A nanobody against glutathione S-transferase GstB

A surface that mixes greasy side chains with exposed backbone poses a double chemical problem. A binder has to cover the hydrocarbon while offering partners to polar groups that would otherwise bond to water. That was the problem at this site on GstB, a glutathione S-transferase from Gammaproteobacteria, where a short helix, loops and a strand lay side by side. All the structures and outcomes here came from computation, and none from experiment.

The target sequence was: MKLYTIVGSPNSRKVLAVIDHIGLDVEVEYLDLAAGDTQQPGYMALNPNAMVPTLVDGDLTLWESNAIIQYIADKAGADELYPKDLAQRADIARWQCW

The starting nanobody was: QVQLQESGGGLVQAGGSLRLSCTTSGLGSGLLNMSWFRQAPGEEREFVGAIFWRAGKADYADSVKGRFTISRDNAKNTFYLQMNSLKTEDTAVYYCAALVLDPDNPYLMRRYWGQGTQVTVSS

Backbone model:
């Protein structure tokens, strides 16, 4: 499982915070936005939206921070995260509706 | 069922040309791009180039830019890699790949791979 991100991205920080909270082992690759790394054809072929964060898990690719958070929470089975963070999850779901 | 089949690989002398084909079926309306990758023995799979399906625009890795050209024939469901000015460094197994958007999740994409075709460039 591999996460593509940039330093200082608020959306990527949410994903990294959830990964750290649940203790998930994810390889993180930092891209250089100023060097145009998300505009390189190899990255565009991976995610045509040229966005970060992007999660790759085998043949699956997910993008959008809230979708990634839901996927890794479900995959990890983080039950303690669910019951205690209901208000936080409501905020995340509100972002998905926008 | 998505199916990708490469053909056209073989042995060619350095400076020569070769054309690879990828015949496709089952891709549907969710196709985002078609791409070529290659893998030499003991190396990681390397991006070669892609055609972005709706735009019809192709783009390439720097190592092959100007030498390789991607094209398609929609009537035959076939996607091509024309390789010119071949070098011994181009020796690899070449794979075609399709990136397909999930019909129910707009943030989820799946990659499908062909079986690969060997290209050998001799000096």
């Amino acid at each position: 499982m591999k996460l593509y991100t940039i330093v200082g991205s608020p959306n990527s920080r949410k994903v990294l915070a959830v990964i750290d909270h649940i203790g998930l082992d994810v390889e993180v690759e930092y891209l250089d936005l100023a060097a145009g790394d998300t505009q390189q054809p190899g990255y565009m072929a991976l995610n045509p939206n040229a966005m970060v964060p992007t999660l790759v898990d085998g043949d699956l690719t997910l993008w959008e921070s809230n979708a990634i958070i839901q996927y890794i929470a479900d995959k990890a089975g983080a039950d303690e995260l669910y019951p205690k963070d209901l208000a936080q999850r409501a905020d995340i779901a509100r972002w998905q509706c926008w | 069922q998505v199916q990708l089949q490469e053909s056209g690989g073989g042995l060619v002398q350095a400076g020569g040309s070769l054309r690879l084909s990828c015949t496709t079926s089952g891709l549907g309306s969710g196709l985002l791009n078609m791409s070529w990758f290659r893998q030499a023995p003991g190396e990681e799979r390397e991006f070669v180039g892609a055609i972005f399906w709706r735009a019809g625009k192709a783009d390439y890795a720097d190592s092959v830019k100007g030498r390789f050209t991607i094209s398609r024939d929609n009537a035959k469901n076939t996607f091509y890699l024309q390789m010119n000015s071949l070098k011994t460094e181009d020796t690899a197994v070449y794979y075609c790949a399709a990136l397909v958007l999930d019909p129910d999740n707009p943030y989820l994409m799946r990659r499908y791979w062909g079986q690969g075709t060997q290209v050998t460039v001799s000096s």

Numbering ran sequentially along each chain, with no antibody scheme. At the start, the binder's CDR3 lay along the target's strand, while CDR1, CDR2 and framework residue F47 covered the stretch from target P41 to P48. Each trial was built on the best design so far, which we'll call the reference, and compared with it.

Trial 1 made L99R/L108N in CDR3. Binder L99 had rested on target P48, and L108 on the strand's L60 and L62. The variant showed a large loss of predicted affinity and was dropped. No reliable bound structure emerged, so there were no new contacts to inspect. Both changes put polar groups against hydrocarbon, a plausible cost, though their shares could not be separated.

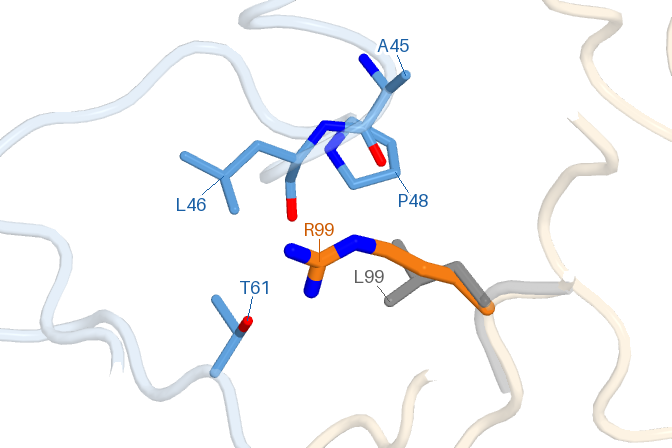
L99R, overlaid on the earlier pose near target A45, L46, P48 and T61, with the old side chain gray, the new one orange and target residues blue. Dashes in these pictures mark polar contacts in a single prediction; a bond that most other predictions lack is treated as absent in the text.

Trial 2 made L32W/P106L. Binder L32, in CDR1, had touched target P48, and P106, in CDR3, had only grazed target W63. If these changes were made, the prediction ran, the nanobody would bind much worse. The model could not place it with confidence, and the reference stayed. Tryptophan may have been too bulky, or losing proline may have loosened CDR3.

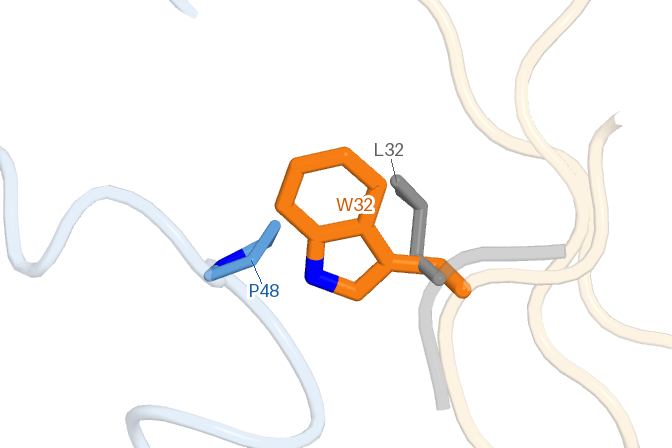
L32W beside target P48.

Trial 3 made R110Y alone, in CDR3, where the arginine had lain against target L60. With R110Y, the modelled complex seemed far more loosely bound, with no dependable pose, and the change was discarded. Arginine can lay its flexible stem on a leucine while keeping its charge in water. Perhaps a rigid ring could not fit the same space, though the contacts did not establish a cause.

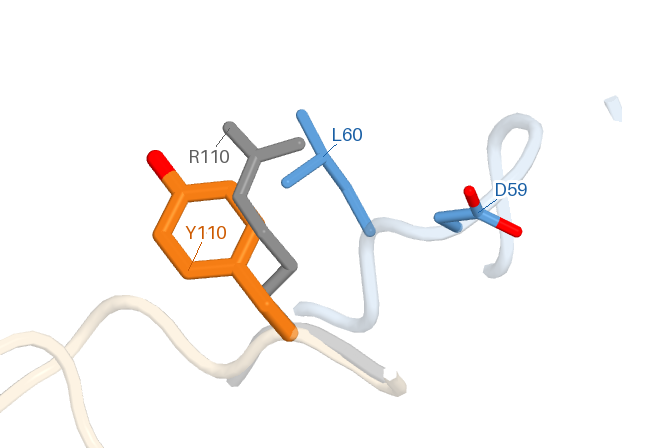
R110Y, overlaid on the earlier pose near target D59 and L60.

Trial 4 made N33W in CDR1, replacing an asparagine that hydrogen-bonded to the backbone of target A45. Predicted affinity fell sharply, and the reference stood. The variant found no convincing placement. A residue so close to the target's backbone probably had too little room for an indole ring.

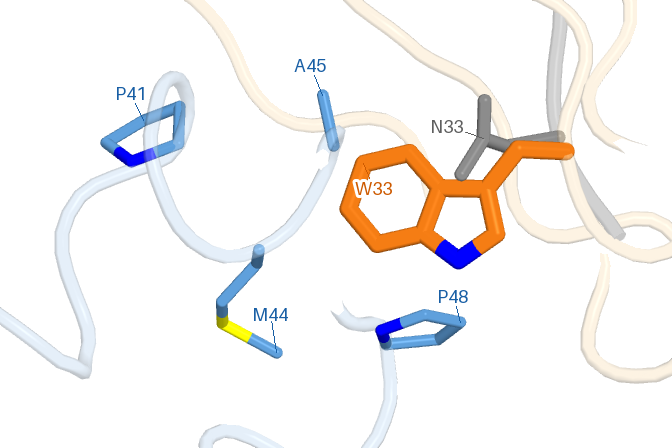
N33W near target P41, M44, A45 and P48.

Trial 5 made A50W/Y107L/L108N. Binder A50, in CDR2, had brushed target A45. Binder Y107 had paired backbones with target W63 and packed against W63, E64 and A67, while L108 had covered target L60 and L62. Given these changes, the nanobody was expected to bind much worse, and they were not kept. Its position became uncertain. Crowding at 50, the lost ring at 107 or a polar amide at 108 could each have contributed.

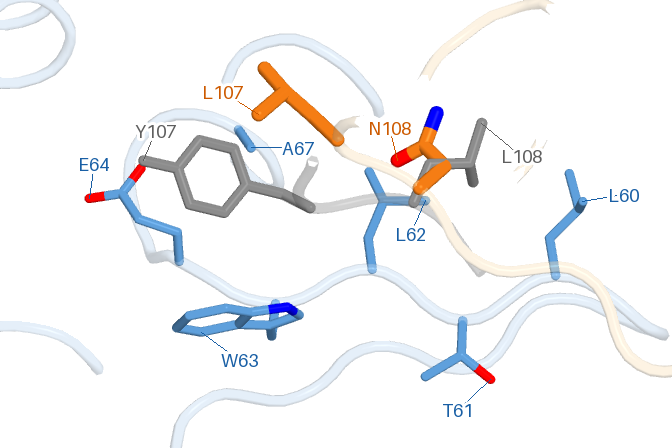
Y107L and L108N, overlaid on the earlier pose along target L60 to E64 and A67.

Trial 6 made L32Q, at the CDR1 leucine that touched target P48. With L32Q, the computed complex seemed about as tightly bound, so the reference did not change. Glutamine still packed against P48. Its methylene groups apparently did the leucine's job, suggesting that this contact did not need a wholly nonpolar side chain.

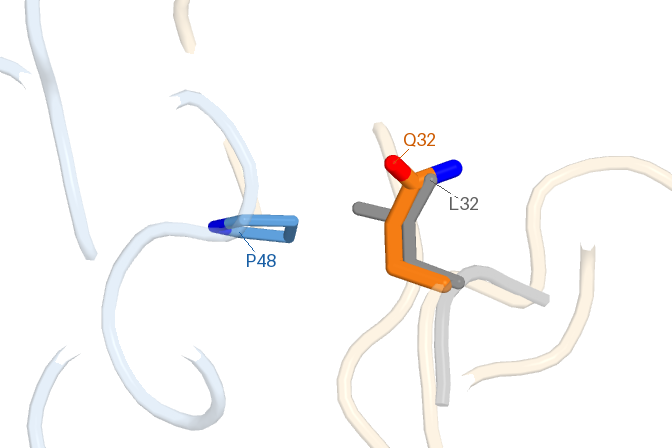
L32Q beside target P48.

Trial 7 made D59Y/R110Y. The binder's own D59, in CDR2, had sat against target P41, and R110 against target L60. The variant suffered a large loss of predicted affinity, had no trustworthy pose and was set aside. R110Y had done as much alone, so we learned little about tyrosine at 59.

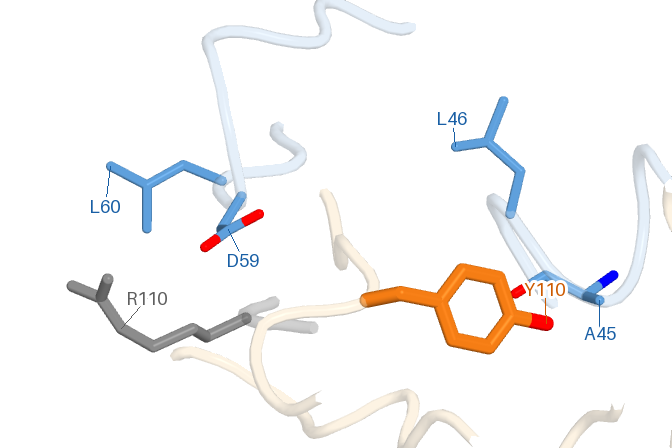
R110Y, overlaid on the earlier pose with target A45, L46, D59 and L60.

Trial 8 made F52L/L108I. Binder F52, in CDR2, had covered target M44 and A45, and L108 had covered target L60 and L62. If both were changed, the nanobody was predicted to bind far worse, and the reference stayed. No firm arrangement emerged, although both replacements were hydrophobic. Shape may have mattered, since leucine lacks phenylalanine's flat face and isoleucine branches nearer the backbone than leucine does. Either change could have been responsible.

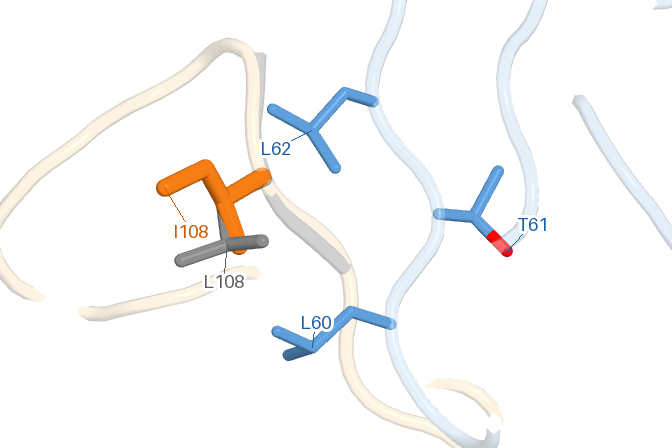
L108I against target L60, T61 and L62.

Trial 9 made P106I/Y107M in CDR3. The proline had just reached target W63, and the tyrosine had bonded to that residue's backbone and lain on W63, E64 and A67. With this pair, the modelled complex seemed much looser, and the pair was dropped. There was no credible pose. Methionine could in principle keep a backbone bond, so the lost ring or the lost stiffness of proline seemed likelier explanations.

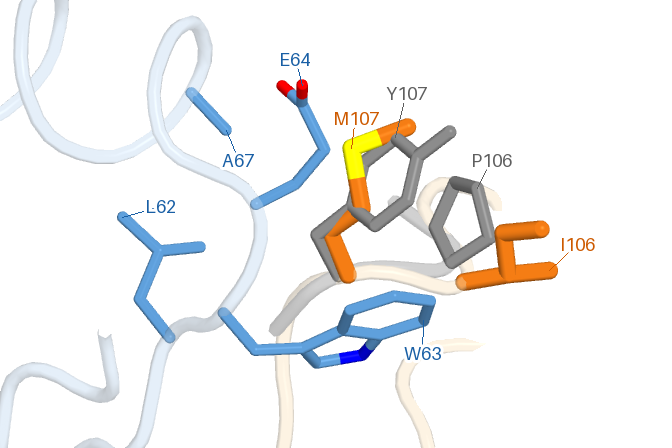
Y107M and P106I near target L62, W63, E64 and A67.

Trial 10 made Y107S/R110Y, replacing the binder's ring over target W63, E64 and A67 and its arginine on target L60. Predicted affinity dropped steeply, the pose was unresolved, and the reference remained. Serine would cover much less surface than tyrosine, but R110Y by itself could account for the result.

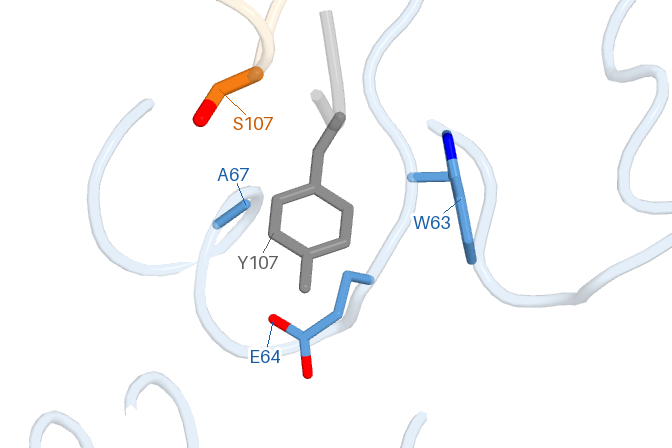
Y107S, overlaid on the earlier pose near target W63, E64 and A67.

Trial 11 made A50V/L99R. Binder A50 had made only glancing contact with target A45, and L99 had rested on target P48. With these changes made, the nanobody was expected to bind much worse, so neither was kept. It could not be placed reliably. Both variants carrying L99R had now fared badly, consistent with a charge being unwelcome beside that proline, although the change was never tested alone.

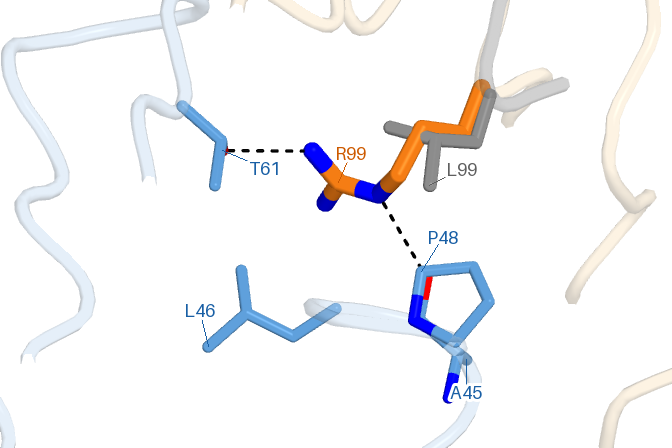
L99R near target A45, L46, P48 and T61.

Trial 12 made W53I/M109F. Binder W53, in CDR2, had no lasting contact with the target. Binder M109, in CDR3, had packed against target N47, P48 and T61 and paired backbones with T61. With W53I/M109F, the computed complex seemed more tightly bound, and this became the reference. F109 kept those contacts and also reached target W63, while binder R111 now packed against target D59. I53 stayed clear of the target. A ring filling the space between P48 and W63 was the natural explanation, but an indirect contribution from W53I could not be excluded.

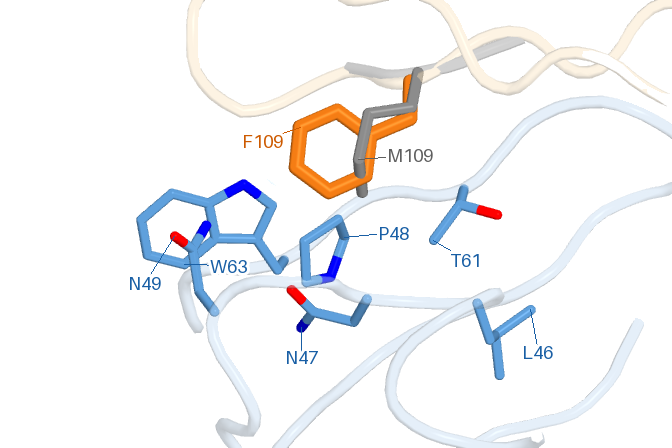
M109F among target L46, N47, P48, N49, T61 and W63.

Trial 13 made N33V in CDR1. In the new reference, the asparagine had both touched target A45 and hydrogen-bonded to its backbone. The variant gained predicted affinity and was carried forward. Valine gave up the hydrogen bond but packed against both A45 and P48. Compact nonpolar contact was apparently worth more than that bond. Taken with N33W, this suggested a small hollow that suited valine and could not hold tryptophan.

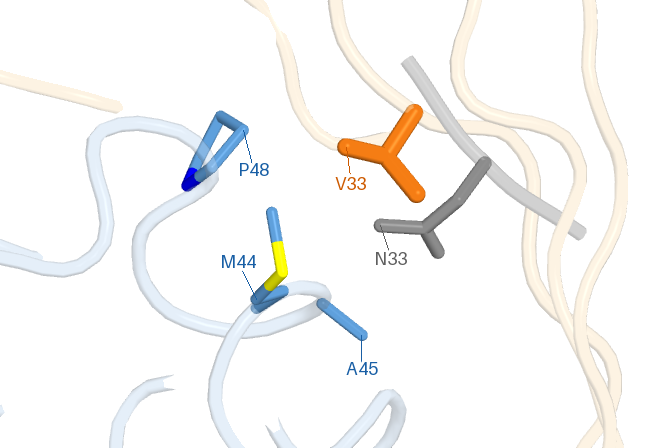
N33V near target M44, A45 and P48.

Trial 14 made G30N/R110Y. Binder G30, in CDR1, had no persistent target contact, and R110 still lay on target L60. If these changes were made, the nanobody was predicted to bind far worse, and the reference stood. No secure pose was found. The likely cause was R110Y, which the improvements elsewhere had apparently not made tolerable.

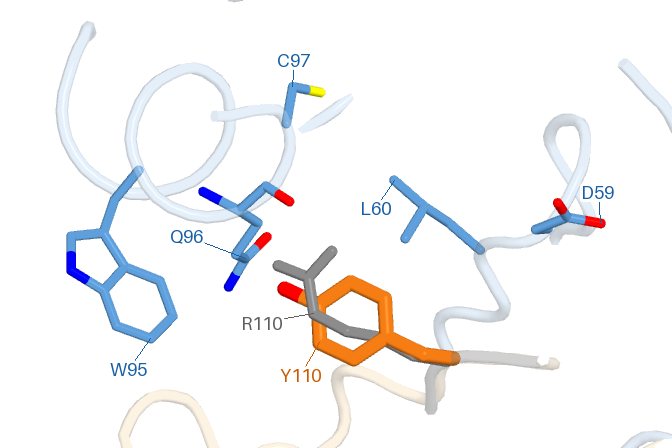
R110Y, overlaid on the earlier pose with target D59, L60, W95, Q96 and C97.

Trial 15 made V100L/R110Y in CDR3, changing a valine with no regular target contact and the arginine on target L60. With this pair, the modelled complex seemed far more loosely bound, and it was discarded. The placement was again uncertain. Every variant carrying R110Y had behaved this way, so V100L could not be judged.

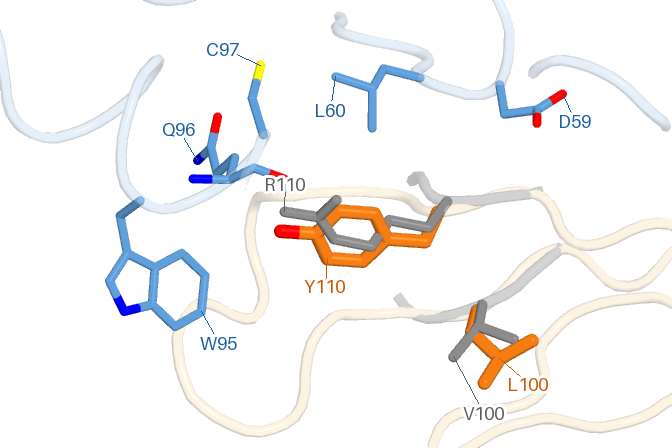
R110Y and V100L, overlaid on the earlier pose with target D59, L60, W95, Q96 and C97.

Trial 16 made G30N/L31F/L32Q in CDR1. Binder G30 and L31 had no stable hold on the target, while L32 had packed against target P48. Predicted affinity rose, and the variant became the reference. N30 and F31 made no steady contact either, and Q32 only skimmed P48, so the contacts did not explain the gain. L32Q alone had been neutral in the starting design. The changes may together have favored a useful loop shape, but none could be credited individually.

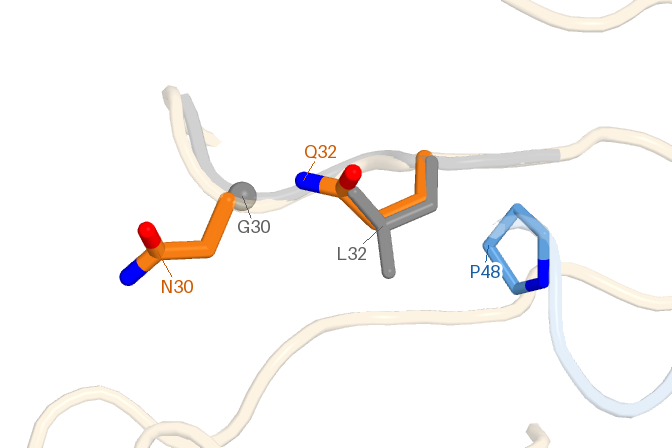
L32Q and G30N, shown with target P48.

That variant was the best overall. It carried G30N/L31F/L32Q/N33V/W53I/M109F, had a confidently modelled interface and was predicted to bind far better than the start.

Its sequence was: QVQLQESGGGLVQAGGSLRLSCTTSGLGSNFQVMSWFRQAPGEEREFVGAIFIRAGKADYADSVKGRFTISRDNAKNTFYLQMNSLKTEDTAVYYCAALVLDPDNPYLFRRYWGQGTQVTVSS

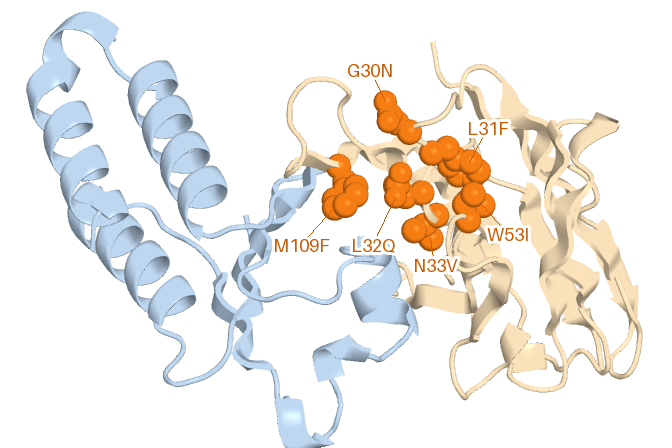
The whole final complex, with the target pale blue, the binder pale orange and side chains that differ from the start as orange spheres.

So what did this target want? The predictions favored a CDR3 running along its strand, with the backbones of binder residues 107, 109 and 111 hydrogen-bonded to target W63, T61 and D59, respectively. The favored design had aromatic rings at 107 and 109 against target W63, leucine at 108 over L60 and L62, and arginine at 110 on L60. Binder R111 also bonded to the backbone of target A45, and framework W113 to target D59. Across the helix and the loop after it, the predictions favored close, largely nonpolar cover: compact valine at 33 on target A45 and P48, leucine at 99 on P48, and the retained phenylalanines at 47, on P41, G42 and A45, and at 52, on M44. Binder D59 stayed against target P41, and position 32 accepted polar glutamine.

The predictions argued most clearly against tyrosine at 110 and tryptophan at 33. On weaker evidence, because these changes only came in combination, they also discouraged a charge at 99, more bulk at 32 or 50, and replacing binder F52, P106, Y107 or L108.